# Interface substitutions in a nanobody designed against a Flavobacterium histidine kinase

The surface covered by the nanobody on its target, a histidine kinase from Flavobacterium, was mainly an acidic helical face, with a small hydrophobic patch formed by a phenylalanine and a methionine. All structures and changes in binding described here were computed, not measured.

Target sequence, possibly a single domain: MTNLTIFYTDDDEDDLSFFEDAVESLPEKIQLKTYNGGDKLLVAIYNPPPTPHVVFLDLNMPGKNGFDVLTELRNSEKKDIPVIIFSTSNEPGIIEKCRLLGANLFITKPVLMKDIVKSIEHALRINWKEFVPDTKNFVYKS

Starting nanobody: EVQLVESGGGVVQPGGSLRLSCVASRITVSGRRMAWYRQTPGNQRDWLATIMSSGTQMYADSVKGRFTVSRDNAKNTVYLQMNSLRPEDTALYYCRDKNYDYWGQGTLVTVSS

The two are predicted to dock like this:
């Protein structure tokens, strides 16, 4: 069975470490690649292998922020890669902006490790080929 | 060469305690993400605990409440205090620097009656 590949981009190294720890606590064998900037994520996406099954993307990063990354991806030949926004924000305006820019799912970053694990498990159960985001299913709250 | 050297493993009865040490050379543990893992034969390494750059501690559910990760910057050492040990805690225990992905050689812990 082919292992799932997750890309996660966030400029906060502790958040990168939390996410790595959550992935490593799962029984599934997952290839995780982390990037500490939006430009580094884009370089990795444009230079496979590996190709991500799903991207977790933080919004607030210096330089090329999450909105910039999402916009660029959706205007590129990699436009179909599933993108989950993984952010501390829960403001409806920000959430709607992400949906309109073409993100597949919005997850507000949980504070507890168990809830980060649940969020990753949720994302792994989605069949992205069949998932169509709407106002009812776009936001996941663990 | 960067080295992480684990020590403190040994044989202990169920319910006992051990403290593992990870001494670093050629790097500092201060401000680094340092972690402990364990491995049983035929299995992959399991993550146990991380001490973050901020000092925040994270634990796997299987060890939360029994294991404590800490660091002593003056001794350039990371610790894993293991209490209420169980036979399933028998494993080779590794220290890891998550910033640069350095690993120690491991120290063996055996929990048996």
């Amino acid at each position: 069975m082919t292992n799932l590949t997750i890309f996660y981009t966030d400029d906060d190294e502790d958040d990168l470490s939390f996410f790595e720890d959550a992935v490593e606590s799962l029984p599934e064998k997952i290839q995780l690649k982390t990037y500490n900037g939006g430009d580094k994520l884009l370089v990795a996406i444009y230079n496979p292998p590996p190709t991500p099954h799903v991207v977790f993307l933080d919004l607030n990063m210096p330089g090329k922020n999450g909105f910039d990354v999402l916009t660029e991806l959706r205007n590129s030949e990699k436009k179909d890669i599933p993108v989950i926004i993984f952010s501390t924000s829960n403001e409806p305006g920000i959430i709607e902006k992400c949906r309109l820019l073409g993100a597949n799912l919005f997850i507000t970053k949980p504070v507890l490790m168990k809830d980060i694990v649940k969020s990753i498990e949720h994302a792994l159960r989605i069949n992205w080929k069949e998932f169509v985001p709407d106002t009812k299913n776009f936001v996941y709250k663990s | 060469e960067v080295q992480l050297v684990e020590s403190g493993g040994g044989v202990v009865q169920p319910g006992g305690s051990l403290r593992l040490s990870c001494v670093a050379s050629r790097i500092t543990v201060s401000g680094r993400r340092m972690a402990w893992y364990r491995q049983t034969p035929g299995n992959q390494r399991d993550w146990l605990a991380t001490i973050m750059s901020s000092g925040t501690q994270m634990y796997a559910d299987s060890v939360k409440g029994r294991f404590t990760v800490s660091r002593d910057n003056a001794k350039n050492t990371v610790y894993l205090q293991m209490n209420s040990l169980r036979p399933e805690d028998t494993a080779l225990y590794y220290c890891r620097d998550k910033n640069y992905d350095y690993w120690g050689q491991g120290t063996l812990v055996t929990v048996s009656s």

Residues were numbered sequentially along each chain, without an antibody numbering scheme. Each candidate was made from, and compared with, the current lead, which was initially the starting nanobody.

## 1. R96→I and K98→N

Both substitutions removed positive charge from CDR3. R96 had formed salt bridges with target E20 and E24, while K98 had paired with target E20 and D21 and hydrogen-bonded to S17. Our model estimated that the pair diminished binding. No reliable binding geometry emerged, probably because neutral side chains could not replace these ion pairs.

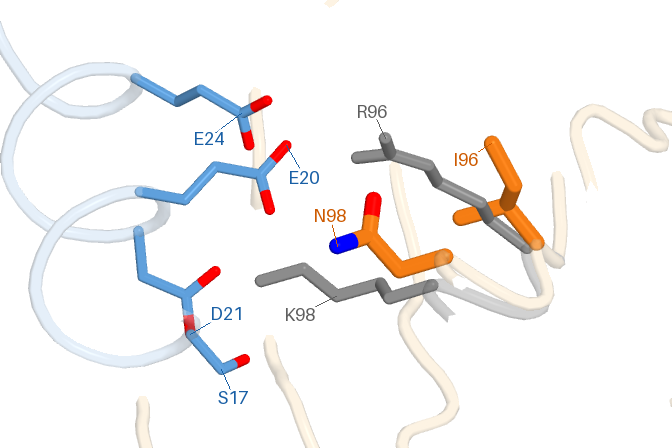
K98→N and R96→I are overlaid on the earlier pose, with old side chains in gray, new ones in orange and target S17, E20, D21 and E24 in blue. Dashes in these pictures mark polar contacts in a single prediction; the discussion ignores those that don't recur across predictions.

## 2. T50→H and S53→V

In CDR2, T50 had hydrogen-bonded to target D21, and S53 to target D14. Relative to the current lead, predicted binding deteriorated, and the nanobody's placement was uncertain. Valine lacks a hydroxyl and histidine needs more room than threonine, so either could have disturbed the pairing with these aspartates.

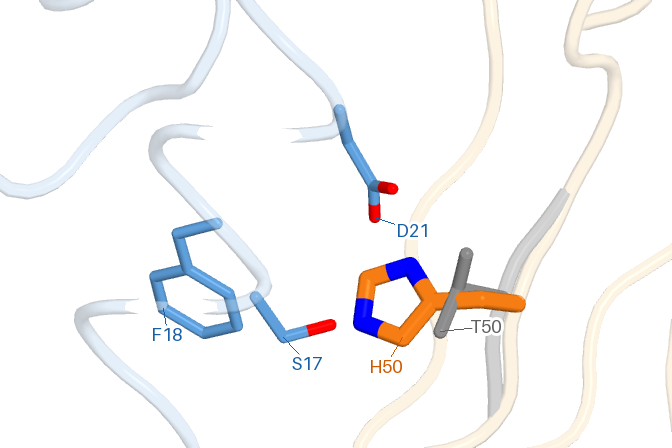
T50→H is overlaid on the earlier pose beside target S17, F18 and D21.

## 3. S53→K, T56→I and M58→H

Among these CDR2 residues, S53 had bonded to target D14, T56 had made no persistent contact, and M58 had rested against target F18 and M113. The candidate was predicted to underperform the current lead. Its contacts could not be assigned; lysine may have been too long to replace serine, but its effect was not isolated.

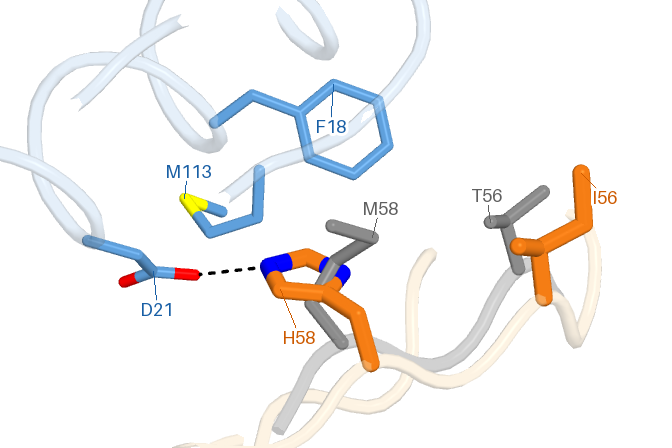
M58→H and T56→I are shown with target F18, D21 and M113.

## 4. R33→H, S54→R and M58→K

R33 in CDR1 had engaged both the charge and backbone of target E13 and touched S17. In CDR2, S54 had bonded to target D14, and M58 had covered the hydrophobic patch. The model estimated weaker binding, with no dependable pose. Long cationic side chains may have fitted poorly at 54 and 58 despite the acidic surroundings.

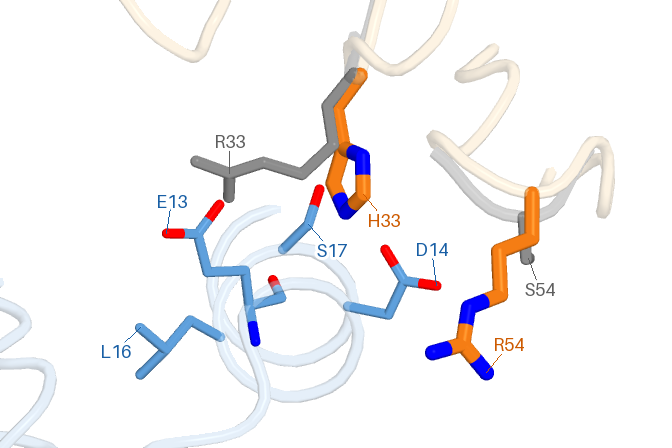
R33→H and S54→R are overlaid on the earlier pose near target E13, D14, L16 and S17.

## 5. R33→Q and M58→H

These substitutions replaced the arginine paired with target E13 and the methionine lying against target F18 and M113. Predicted binding declined relative to the current lead. The new contacts were uncertain, although giving up both a salt bridge and a flexible hydrophobic side chain was a plausible cost.

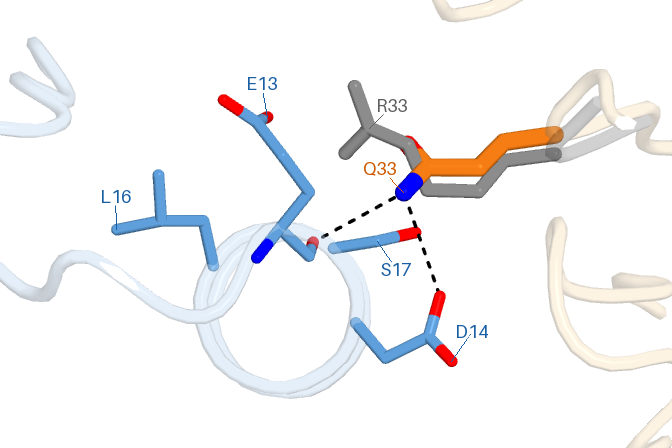
R33→Q is shown with target E13, D14, L16 and S17.

## 6. T28→I and S53→K

T28 in CDR1 had no stable target partner, whereas S53 had hydrogen-bonded to target D14. This nanobody was predicted to bind less well than the current lead and could not be placed reliably. Loss of the serine hydroxyl seemed the likelier cause, though an effect on CDR1 shape was not excluded.

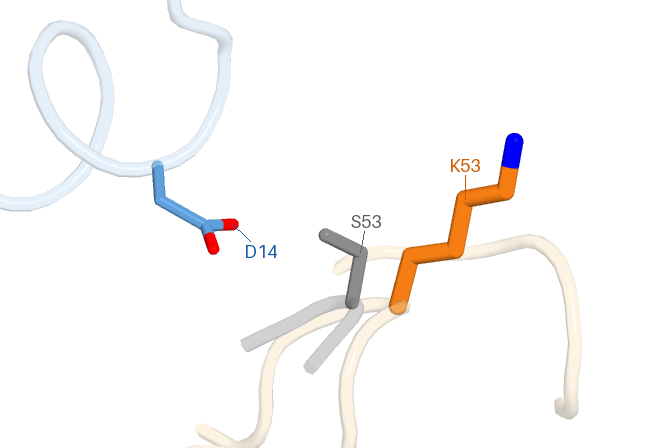
S53→K is shown beside target D14.

## 7. R33→K and R96→Y

R33 had formed a salt bridge with target E13, and R96 with target E20 and E24. Our model estimated that replacing them diminished binding, and it left the interface unresolved. Tyrosine removed a charge facing the glutamates, while lysine kept its charge but may not have reproduced arginine's hydrogen bonding.

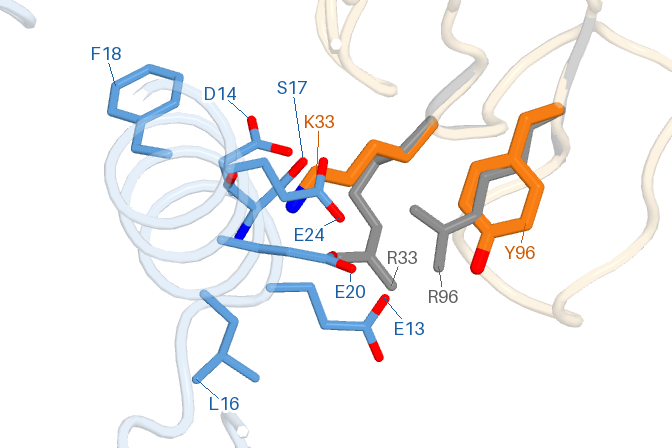
R33→K and R96→Y are overlaid on the earlier pose near target E13, D14, S17, E20 and E24.

## 8. M52→H and M58→H

In CDR2, M52 had lain against target D14, S17 and F18, and M58 against target F18 and M113. Predicted binding improved, and this candidate became the current lead.

H52 hydrogen-bonded to target S17 and D21 while still touching F18. H58 retained contact with target F18 and M113 and also bonded to D21. Elsewhere, framework W47 lost its hydrogen bond to target D21 but reached E24, while binder T50 and T56 settled against target D21 and F18, respectively. Histidine probably suited this boundary between polar and hydrophobic surface because its ring can both pack and hydrogen-bond, although neither substitution was tested alone.

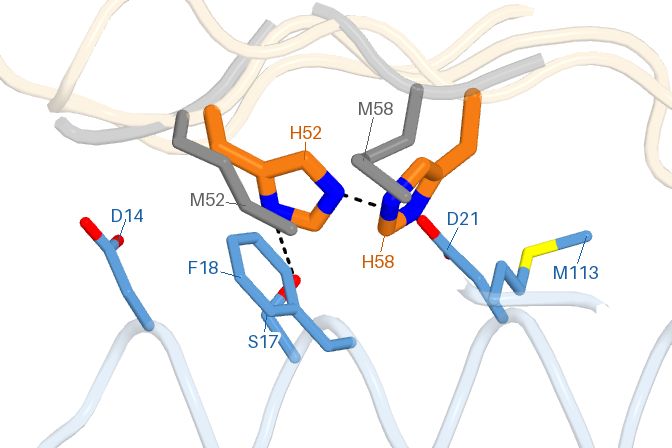
M52→H and M58→H are shown with target D14, S17, F18, D21 and M113.

## 9. R33→K and H58→R

In the new lead, R33 touched target E13 and S17 and formed its salt bridge with D14, while H58 spanned target F18, D21 and M113. The candidate was predicted to fall far short of the current lead. No trustworthy pose was obtained; arginine may have been too extended for the space that histidine occupied.

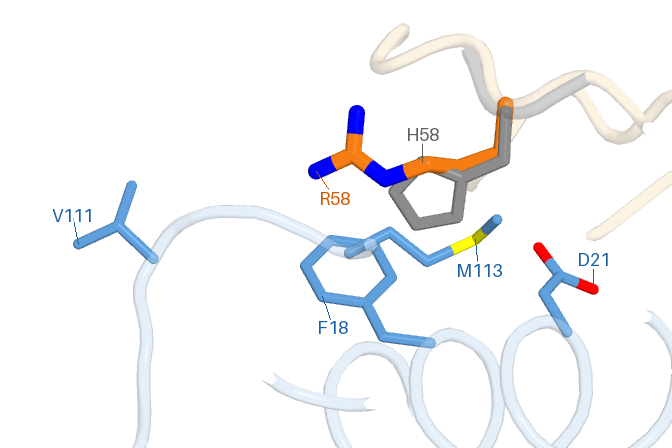
H58→R is overlaid on the earlier pose among target F18, D21, V111 and M113.

## 10. R33→N, Y59→L and K98→M

R33 had paired with target D14, Y59 in CDR2 had only grazed target M113, and K98 had engaged target S17, E20 and D21. The model estimated a large loss of binding, without a defined interface. Methionine resembles lysine in shape but is uncharged, so lost salt bridges at 98 plausibly contributed.

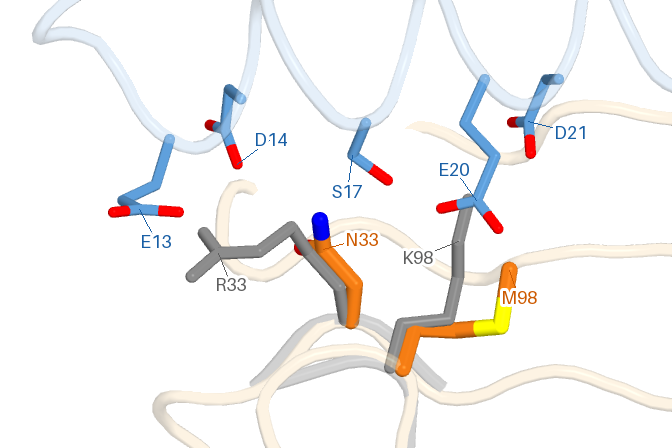
K98→M and R33→N are overlaid on the earlier pose near target E13, D14, S17, E20 and D21.

## 11. S53→H and H58→Y

Larger side chains replaced S53, which had bonded to target D14, and H58, which had linked target D21 with the hydrophobic patch. Relative to the current lead, predicted binding deteriorated sharply. The geometry was uncertain, but either ring could have crowded the helix and displaced a hydrogen bond.

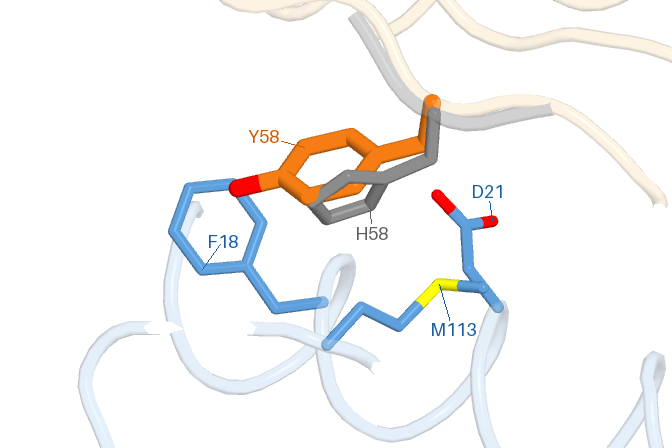
H58→Y is overlaid on the earlier pose beside target F18, D21 and M113.

## 12. R33→A and H58→E

R33 had contacted target E13, D14 and S17, and H58 had hydrogen-bonded to target D21. The resulting nanobody was predicted to underperform the current lead by a wide margin and had no credible placement. Glutamate was probably repelled by target D21, while alanine offered the acidic surface no polar side chain.

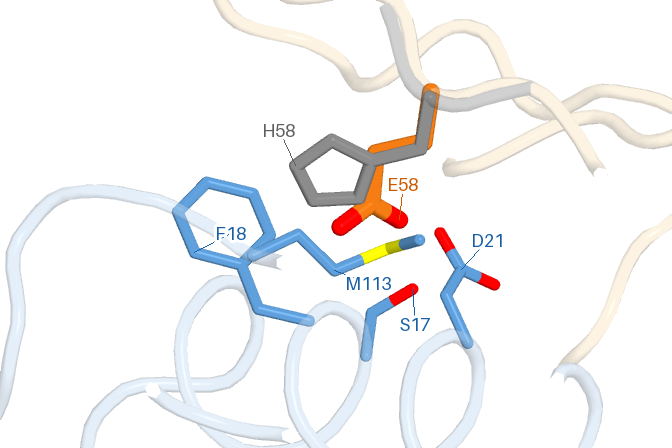
H58→E is overlaid on the earlier pose with target S17, F18, D21 and M113.

## 13. R33→Q and H58→N

Neutral amides replaced R33, the salt-bridge partner of target D14, and H58, which had touched target F18, D21 and M113. Our model estimated that the pair greatly boosted binding, and the candidate became the current lead.

Q33 hydrogen-bonded to target D14 and the E13 backbone while resting on S17. N58 kept the bond to target D21 and contact with M113 but no longer lay against F18, and binder R96 lost its salt bridge to target E24. Well-placed hydrogen bonds from glutamine may have outweighed these losses, though its contribution was not isolated. R33→Q had also appeared in candidate 5, alongside M52 and H58, so any benefit apparently depended on context.

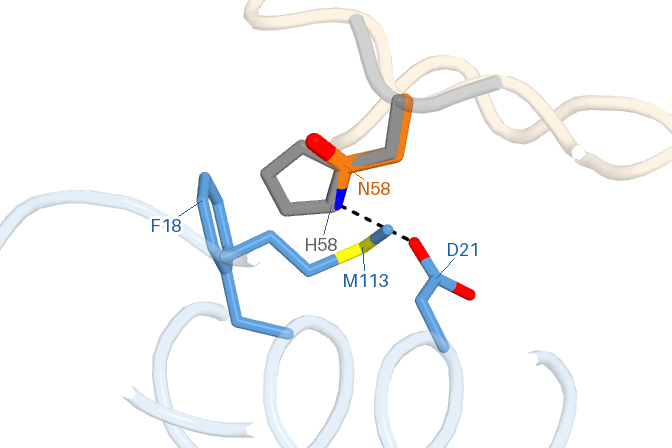
H58→N is shown with target F18, D21 and M113.

## 14. T50→I, S53→A and N99→D

T50 and S53 had hydrogen-bonded to target D21 and D14, respectively, and N99 in CDR3 had brushed target E13. Predicted binding dropped far below that of the current lead, and contacts could not be established. Removing the hydroxyls and placing a negative charge near a glutamate were both likely liabilities.

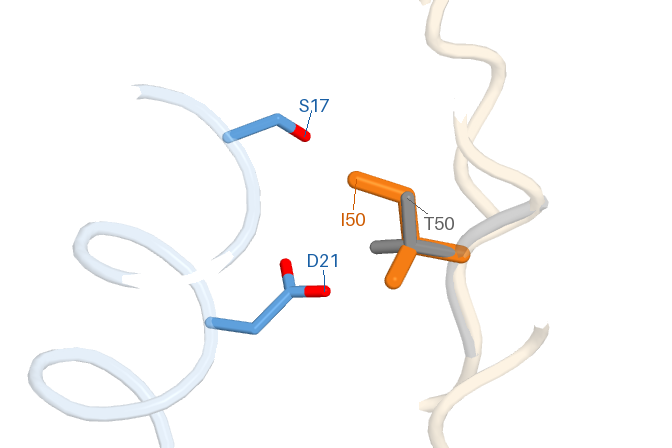
T50→I is overlaid on the earlier pose beside target S17 and D21.

## 15. T56→I, N58→H and Y100→D

T56 had leaned on target F18, N58 had contacted target D21 and M113, and Y100 in CDR3 had no consistent partner. This candidate was predicted to outperform the current lead and replaced it.

I56 stayed against target F18, and the restored H58 regained that ring while keeping its contacts with target D21 and M113. Better hydrophobic coverage of the phenylalanine was a reasonable explanation. D100 made no lasting contact, so the interface did not explain any part it played.

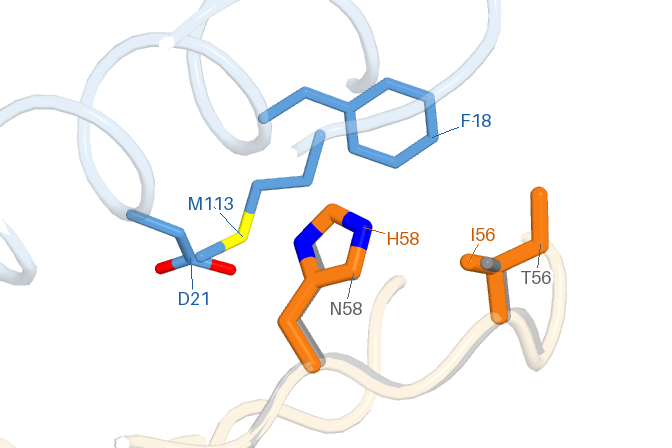
N58→H and T56→I are shown with target F18, D21 and M113.

## 16. Q33→H, S54→K and H58→Y

Q33 had hydrogen-bonded to target E13 and D14, S54 to target D14, and H58 to target D21. The model estimated that binding was greatly diminished.

H33 preserved glutamine's hydrogen bonds, and K54 formed a salt bridge with target D14. Y58 covered target F18 and M113 but no longer engaged D21, and binder W47 lost contact with target M113. The new ion pair apparently did not compensate for the losses around position 58.

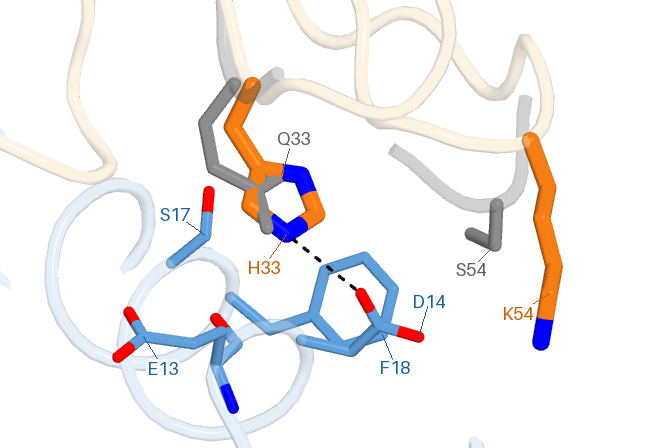
Q33→H and S54→K are shown with target E13, D14, S17 and F18.

## 17. Q33→H and H52→S

Q33 had bonded to target E13 and D14, while H52 had bonded to target S17 and D21 and touched F18. Relative to the current lead, predicted binding deteriorated severely.

H33 kept the backbone bond to target E13 but lost the bond to D14, which S52 only skimmed. Binder I56 and H58 no longer packed against target F18 and D21, respectively, although R96 regained its salt bridge to target E24. Serine was probably too short to fill the centre of the interface and support neighbouring contacts.

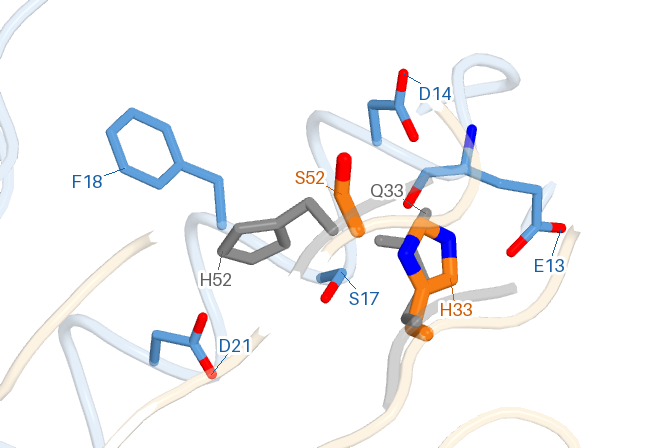
Q33→H and H52→S are shown with target E13, D14, S17, F18 and D21.

## Final design and target preferences

Candidate 15 was the best design overall, with far better predicted binding than the starting nanobody and a confidently modelled interface. It carried R33→Q, M52→H, T56→I, M58→H and Y100→D.

Final sequence: EVQLVESGGGVVQPGGSLRLSCVASRITVSGRQMAWYRQTPGNQRDWLATIHSSGIQHYADSVKGRFTVSRDNAKNTVYLQMNSLRPEDTALYYCRDKNDDYWGQGTLVTVSS

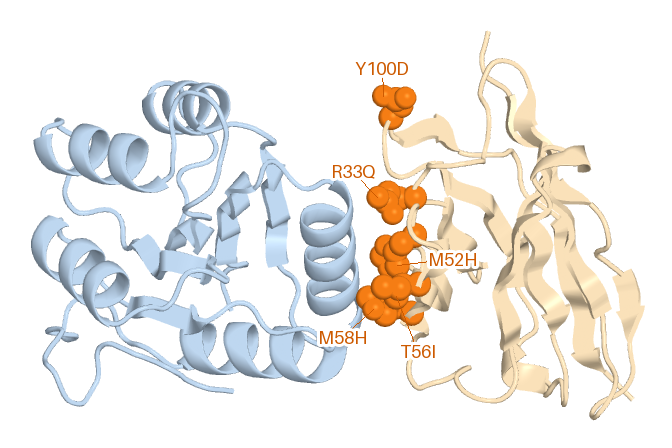
The final complex is shown with the target in pale blue, the nanobody in pale orange and side chains differing from the start as orange spheres.

The predictions favored precisely sized hydrogen-bonding groups along the acidic helix: binder Q33, S53 and S54 around target D14, and binder T50, H52 and H58 around target D21. The histidines and I56 also covered target F18. Position 58 accommodated histidine or asparagine, each of which bonded to target D21 while touching M113. In CDR3, cationic R96 and K98 were retained opposite target E20, while framework Y37 and W47 supplied aromatic contacts near target E24.

Because substitutions were always combined, these positional preferences remained inferences. The predictions disfavored candidates that neutralized 96 or 98, shrank 52 to serine, put a charged residue or tyrosine at 58, or replaced the small hydroxyl side chains at 50, 53 and 54, even when the replacement offered a positive charge to this acidic surface.